# Minibinder mutations against Ribonuclease N

The target is Ribonuclease N from Actinomycetes.

Target sequence: MAAALLAALTATTAACADPAGAAPARGHAGTGVACSTASTPPPGIPVLTVAQLPSQALTTLRLIAAGGPYPYAQDDSVYGNYSRALPRERYGYYHEFTVLTPGSGTRGARRVITGSDGEDYYTADHYSSFDWIACTG

Starting binder sequence: SQRAVLRNLADLLKEMGVDVDVAKYLPASSAAARRRRLRRLHRLLRRKVKNPADRDRVFDAAKDLFGADWEALEAAEAQ

This is the structural model for those sequences.
């Protein structure tokens, strides 16, 4: 009687957990924001803590830590680093993310740049200078 | 807006002394024509924008104006 307990719920595809196929790891400080997990900043690049960033940059860092979705189609696109203001790396190593500039009719000059080794950089001046975003703060 | 984005790129080029009318590279009748036109623009800007730091800013502004077509072009040219 009551043999309807066919726990045919074999559909636990949990074994299909998304391993290496997940989005690339981004650094974060356990506060849900991305920050540099690489051990040291490159020579000559100043250090900035998460606490020293404008609130719009914190919003961007939270989206990066979450893996998106991003508000701009250009977000997570490659930054070419043609100036070599950041250490020289292969094309595709650096990705750029918009930091909102309130009142701007364009994406403005503010960006977060991620590196494939867990670096996070901030620029307020359209790639002219960068700060390394430290996790401590 | 597209007008603000076009103005931004045009102003950057003017400040750099680069005489290129980027508005000429806006809409085309087909995707293929658009890609060919943008490839021509990409080559022209690489030649005319000699300072690599200026190139970072110009190419970022071009990405704003031309979107995914510009991104695909940059990726292809890096190959």
């Amino acid at each position: 009687m009551a043999a309807a307990l066919l726990a045919a719920l074999t559909a636990t595809t949990a074994a299909c957990a998304d391993p290496a196929g997940a989005a690339p790891a981004r650094g974060h400080a356990g506060t849900g924001v991305a920050c540099s997990t690489a051990s040291t900043p490159p020579p000559g690049i100043p250090v900035l803590t998460v606490a020293q960033l404008p609130s719009q940059a914190l919003t961007t860092l939270r989206l990066i830590a979450a893996g998106g979705p991003y508000p701009y189609a250009q977000d997570d696109s490659v930054y070419g680093n043609y100036s070599r203001a950041l250490p020289r790396e292969r094309y595709g190593y650096y990705h750029e993310f918009t930091v909102l500039t309130p009142g701007s009719g364009t994406r403005g000059a503010r960006r977060v740049i991620t590196g494939s080794d867990g670096e996070d950089y901030y620029t307020a001046d359209h790639y002219s200078s960068f700060d390394w975003i430290a996790c401590t703060g | 807006s597209q007008r603000a984005v076009l103005r931004n790129l045009a102003d950057l080029l003017k400040e750099m002394g680069v005489d290129v009318d980027v508005a000429k590279y806006l809409p085309a009748s087909s995707a293929a024509a658009r890609r060919r036109r943008l490839r021509r623009l990409h080559r022209l800007l690489r030649r005319k924008v000699k300072n690599p730091a200026d190139r970072d800013r110009v190419f970022d502004a071009a990405k704003d104006l031309f979107g995914a077509d510009w991104e695909a072009l940059e990726a292809a040219e890096a190959q």

All structures and binding outcomes here come from computational prediction, not from measurement.

## Round 1: R55L and E71Y

The R55L/E71Y variant shows greatly improved predicted binding and becomes the baseline. In binder helix 4, Leu55 packs against target Tyr82 as arginine did, but without a charge. In helix 5, Glu71 only grazed target Ala73, Gln74 and Ser77, whereas the broad ring of Tyr71 rests against them. Binder Arg46 and Glu77 also gain packing, on target Tyr82 and Tyr91 respectively, while a few contacts elsewhere lapse. Better surface coverage plausibly explains the gain, though the mutations share the credit.

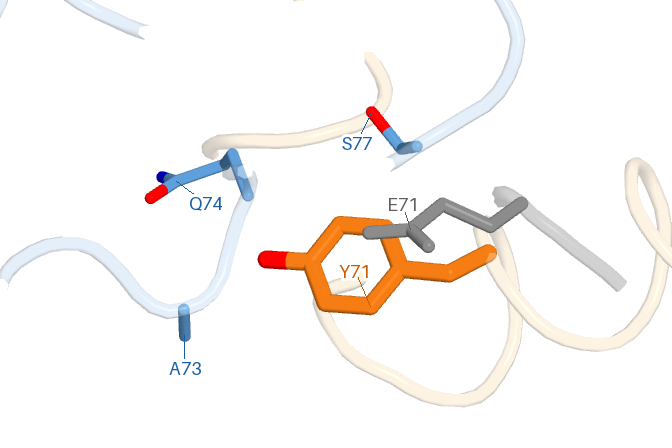
E71Y beside target Ala73, Gln74 and Ser77, with the old side chain gray, the new one orange and target residues blue. Throughout, dashed lines are the polar contacts of just the one model drawn; a bond that most other predictions lack is treated as absent in the text.

## Round 2: L55A, F59I and D64Y

Predicted binding after L55A, F59I and D64Y is much weaker, and the baseline stays. The variant has no reliable placement, so only the old contacts offer clues. Binder Leu55 and Phe59 both leaned on target Tyr82, while Asp64 made a hydrogen bond to target Gln74 and a salt bridge with Arg107. A neutral tyrosine cannot replace that charge pairing.

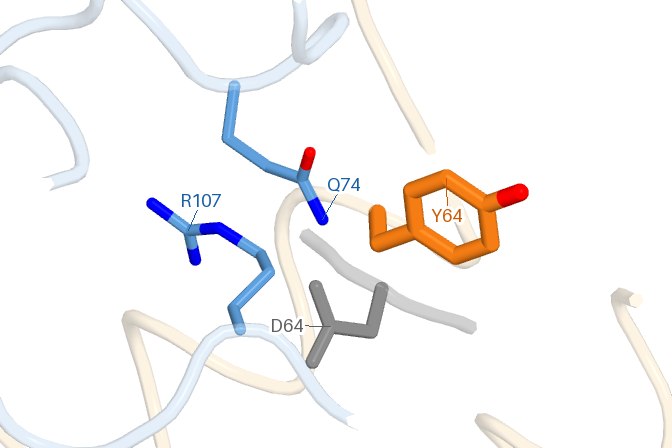
D64Y with target Gln74 and Arg107.

## Round 3: F59Y and K63R

For the F59Y/K63R variant, binding probably deteriorates sharply, so both mutations are dropped. Binder Tyr59 still packs against target Tyr82. Arg63 keeps the salt bridge to target Glu96 but loses the hydrogen bonds that lysine made to Ser77 and the Val78 backbone. Lysine's compact tip may fit this site in a way that arginine's wide, flat group cannot.

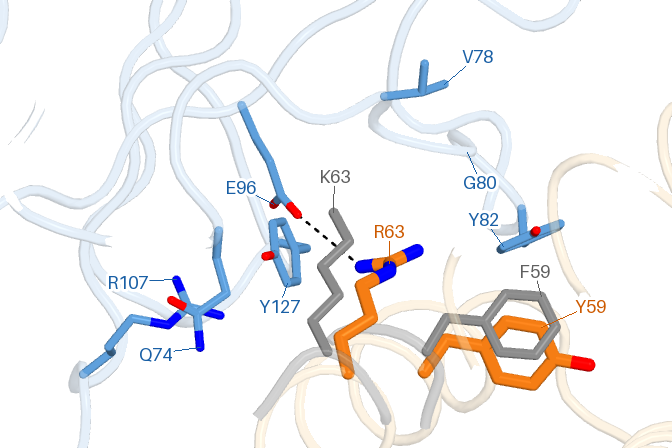
K63R and F59Y among target Gln74, Val78, Tyr82 and Glu96.

## Round 4: D60Y, Y71F and E74A

D60Y, Y71F and E74A likely make the binder far looser than the baseline, and are set aside. No dependable complex emerges. Binder Asp60 formed salt bridges with target Arg107 and Arg111 and hydrogen bonds to His126 and Tyr127, despite the like charge of nearby Glu96. Putting a bulky, neutral ring there is the leading suspect, although the binder also gives up the Tyr71 hydroxyl and the side chain of Glu74, which lay against target Val78.

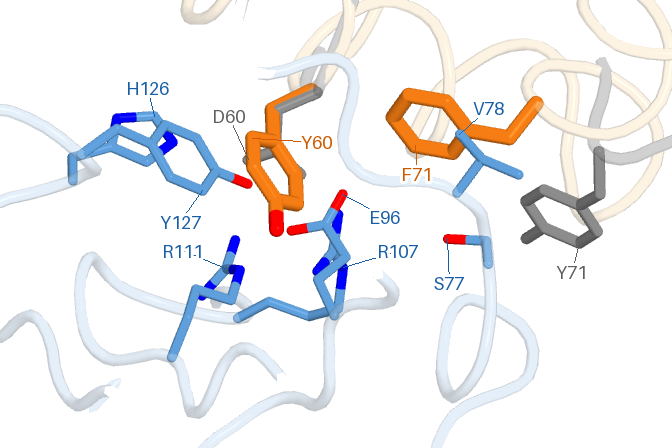
D60Y and Y71F overlaid on the baseline pose, near target Ser77, Arg107, Arg111, His126 and Tyr127.

## Round 5: D56S and Y71N

The D56S/Y71N variant shows greatly reduced binding in the model and is not kept. Binder Asp56 hydrogen-bonded to target Tyr79, Ser83 and the backbone of Tyr82 and Ser83. The shorter, uncharged Ser56 retains only packing on Tyr127. Binder Asn71 finds a hydrogen bond to the target's Ala73 backbone but gives up the ring's packing. Either loss could matter.

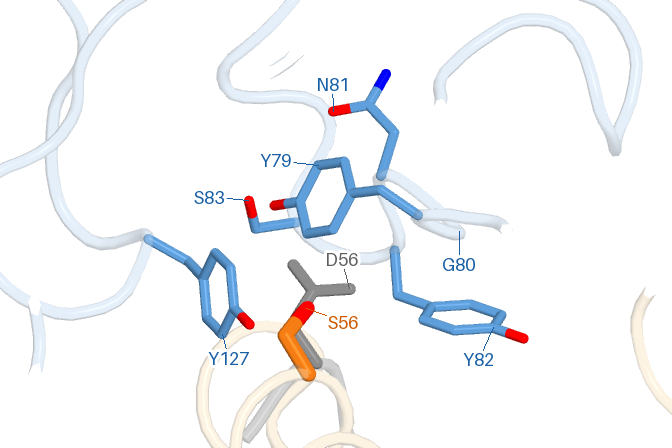
D56S beside target Tyr79, Tyr82, Ser83 and Tyr127.

## Round 6: D56V and D64E

Binding after D56V and D64E is predicted to be much weaker, leaving the baseline unchanged. The binder's position becomes uncertain. Valine's side chain cannot accept the hydrogen bonds that Asp56 received from the target loop, a probable cost. Binder Glu64 preserves the negative charge, but its extra length may suit target Gln74 and Arg107 less well.

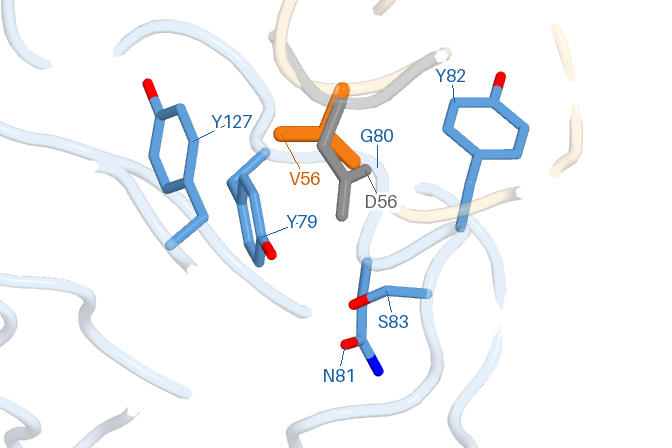
D56V overlaid on the baseline pose, with target Tyr79, Tyr82, Ser83 and Tyr127.

## Round 7: P52G, A53Q and E77L

For the P52G/A53Q/E77L variant, binding probably improves, and it becomes the baseline. In binder helix 4, Pro52 packed on target Tyr82, whereas Gly52 makes a backbone-to-backbone hydrogen bond with Ser83. Binder Ala53 hardly met the target, but the longer Gln53 packs against and hydrogen-bonds to target Ser128. Binder Leu77 offers target Tyr91 a nonpolar partner in place of glutamate, and Arg57 gains a hydrogen bond to the target's Asp125 backbone. Any of these could contribute.

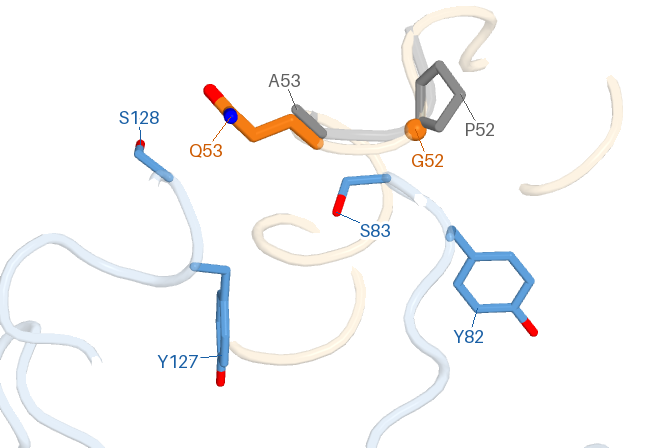
A53Q and P52G near target Tyr82, Ser83 and Ser128, with the old binder overlaid on the new pose.

## Round 8: D64N, E74S and A78S

D64N, E74S and A78S likely loosen binding relative to the baseline, which is retained. Binder Asn64 hydrogen-bonds to target Gln74 and Arg107, but the salt bridge is gone, suggesting that charge matters here. Binder Ser74 only brushes target Val78, where glutamate packed, and Ser78 meets target Tyr91 much as alanine did.

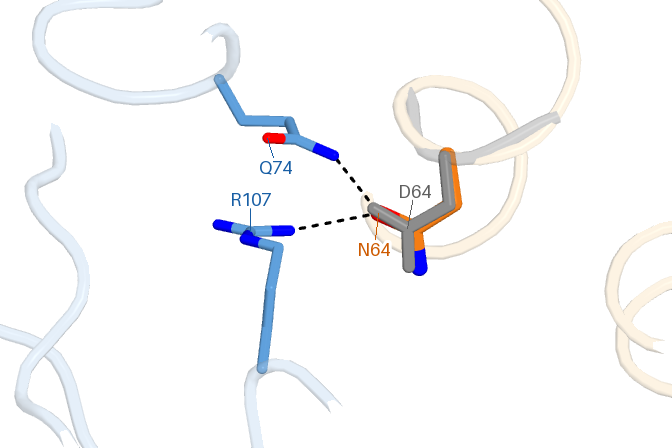
D64N with target Gln74 and Arg107.

## Round 9: F59V and D64L

The F59V/D64L variant shows much poorer predicted binding and is discarded. Binder Val59 still reaches target Tyr82. Leu64 packs on target Gln74 but can make neither aspartate's hydrogen bond nor its salt bridge with Arg107, so a nonpolar side chain seems ill suited to this spot. Contacts along binder helix 5 also rearrange, with Leu77 leaving target Tyr91.

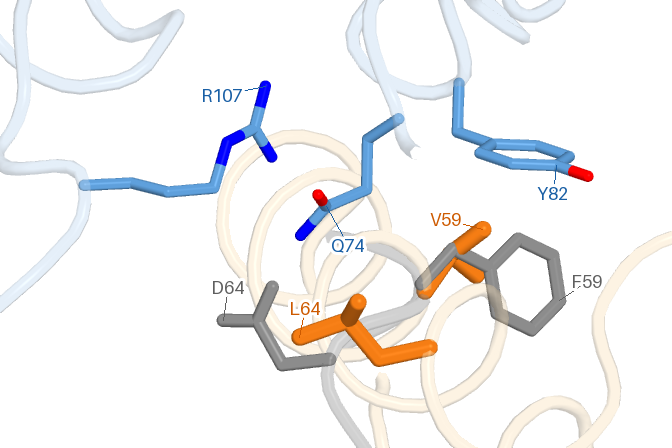
D64L and F59V with target Gln74, Tyr82 and Arg107.

## Round 10: R46H and L55F

Computed binding after R46H and L55F is far weaker, and neither is carried forward. His46, in binder helix 3, and Phe55 both pack on target Tyr82, as their predecessors did. The only contact lost is between binder Glu74 and target Val78, so the contacts do not account for a drop this large.

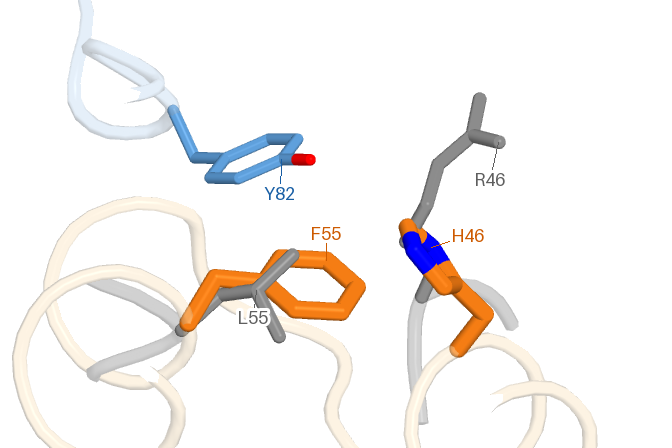
L55F and R46H around target Tyr82.

## Round 11: L55R, K63Y and A78P

For the L55R/K63Y/A78P variant, binding probably deteriorates greatly, and the baseline stands. Binder Arg55 still lies against target Tyr82. Tyr63 packs on target Gln74 but forfeits lysine's links to Ser77, Val78 and Glu96. Binder Pro78, a residue that tends to disrupt helices, has no lasting contact where alanine met target Tyr91. The binder shifts, and its Arg57 loses hydrogen bonds to the target backbone at Asp125 and His126, suggesting that the damage spreads beyond the mutated sites.

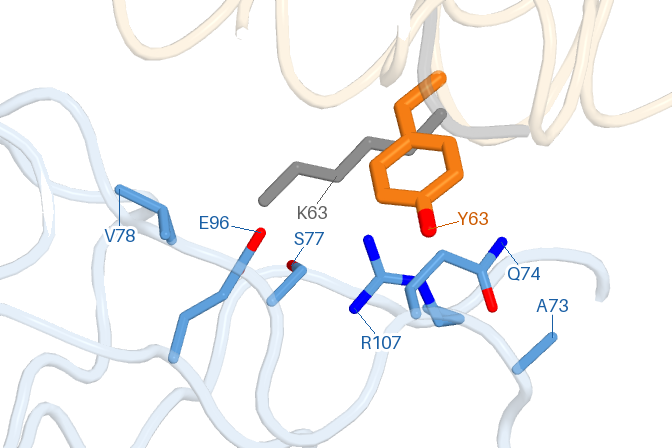
K63Y among target Gln74, Ser77, Val78 and Glu96.

## Round 12: R46M, E74F and A75Q

R46M, E74F and A75Q likely give a looser binder than the baseline and are not adopted. Binder Met46 keeps the contact with target Tyr82. Phe74 packs on target Tyr91 instead of Val78, and Gln75 finds no consistent partner where alanine skimmed Val78. Binder Tyr71 also loses its packing on target Ser77, so the new ring may cost more nearby than it adds.

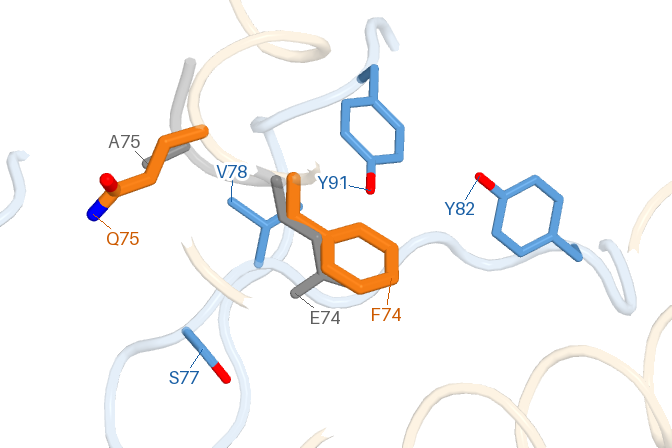
E74F and A75Q near target Ser77, Val78, Tyr82 and Tyr91.

## Round 13: R37N and F59V

The R37N/F59V variant shows improved predicted binding and becomes the baseline. Position 37, in binder helix 3, has no persistent target contact before or after, and Val59 only grazes target Tyr82, where phenylalanine packed. The contacts leave the gain unexplained, and neither mutation can be credited alone. Since valine is tolerated here, D64L looks the likelier cause of the drop in round 9.

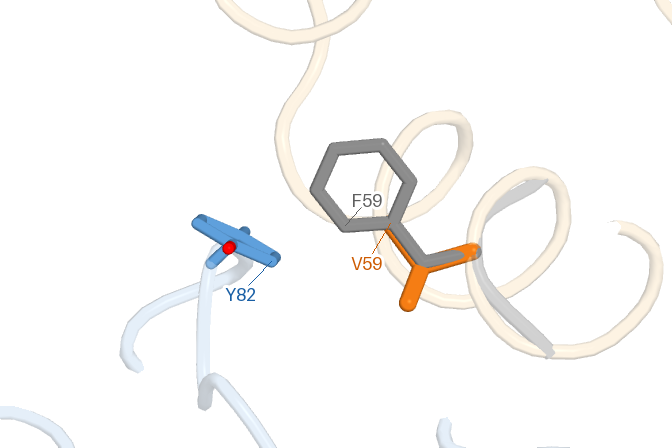
F59V beside target Tyr82.

## Round 14: L55F and L77V

Binding after L55F and L77V is expected to be much weaker, so the baseline holds. Binder Phe55 packs on target Tyr82, but Arg46 no longer does, and the shorter Val77 loses leucine's hold on target Tyr91. Binder Glu74 leaves target Val78. New hydrogen bonds from binder Tyr71 and Glu74 apparently fail to compensate.

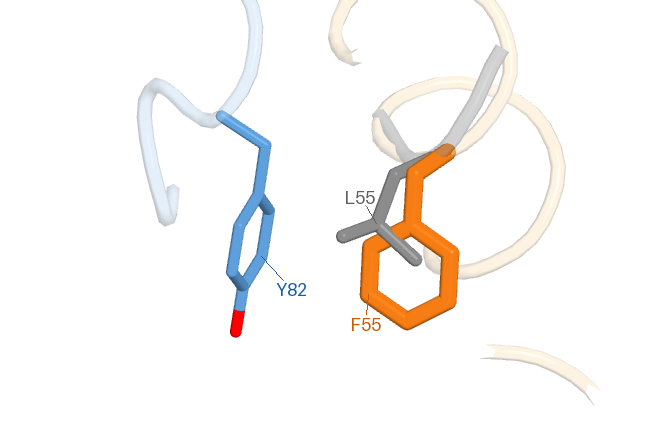
L55F beside target Tyr82.

## Round 15: G52A and L55F

For the G52A/L55F variant, binding probably falls steeply, and both mutations are dropped. Binder Gly52 sits only lightly against target Tyr82 and Ser83 in this baseline, while Ala52 packs on Ser83. Phe55 again meets target Tyr82, and binder Glu74 again loses target Val78. Every variant carrying L55F fares much worse in prediction, hinting that the ring is too bulky here, though it is never tested alone.

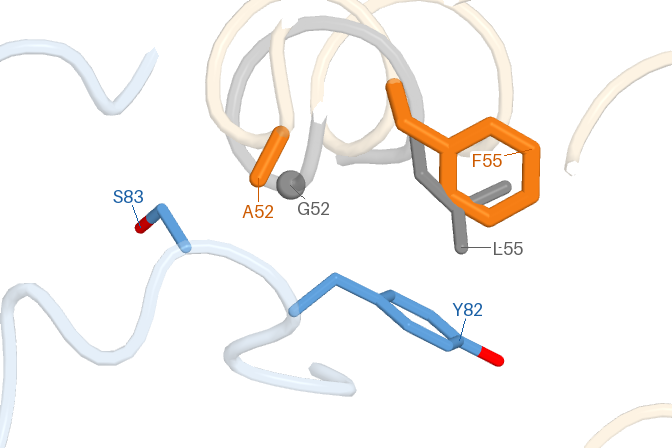
G52A and L55F with target Tyr82 and Ser83.

## Round 16: R57Y, D60Q and K63A

R57Y, D60Q and K63A likely make the binder far looser than the baseline, and are rejected. The model cannot place the variant with confidence. Binder Arg57 hydrogen-bonded to target Ser128 and the Asp125 and His126 backbone, Asp60 paired with target Arg107 and Arg111, and Lys63 with target Glu96. Neutralizing them together probably dismantles much of the polar interface.

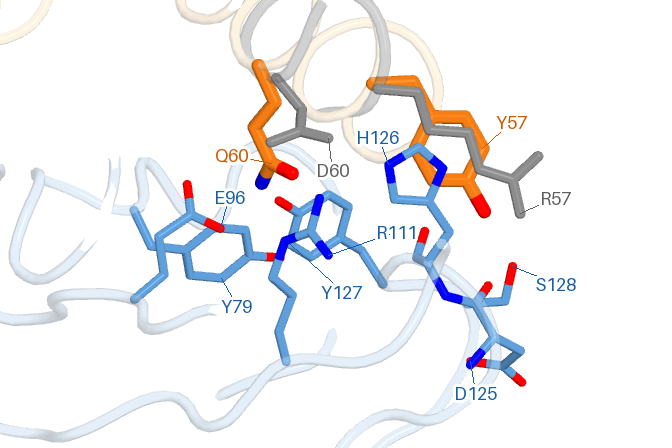
D60Q and R57Y overlaid on the baseline pose, near target Arg111, Asp125, His126, Tyr127 and Ser128.

## The resulting design

The best design is the round 13 variant, which carries R37N, P52G, A53Q, R55L, F59V, E71Y and E77L. It is predicted to bind far better than the starting binder, with a confidently modelled interface.

Final sequence: SQRAVLRNLADLLKEMGVDVDVAKYLPASSAAARRRNLRRLHRLLRRKVKNGQDLDRVVDAAKDLFGADWYALEAALAQ

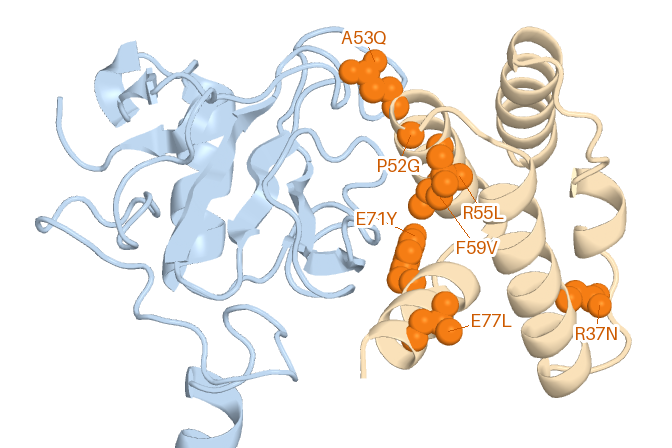
The whole final complex, with the target pale blue, the binder pale orange and side chains that differ from the start as orange spheres.

## What this target wants from a binder

The predictions favor a precise polar core on binder helix 4. Asp56 accepts hydrogen bonds from the target loop spanning Tyr79 to Ser83, and Arg57 reaches target Asp125, His126 and Ser128. Short acidic side chains at 60 and 64 meet the target's arginines, and Lys63 engages target Ser77, Val78 and Glu96.

Around that core, they favor well-sized packing groups: Leu55 and Arg46 against target Tyr82, Tyr71 across target Ala73, Gln74 and Ser77, Glu74 on target Val78, and Leu77 and Ala78 on target Tyr91. Glycine at binder position 52, a polar Gln53 reaching target Ser128 and a small Val59 also belong to the favored design.

The predictions argue against removing the core's charges, against even the conservative swaps K63R and D64E, and against phenylalanine at 55 or proline at 78. Because every round changes several residues together, these preferences remain inferences, firmest where the same position recurs in different combinations.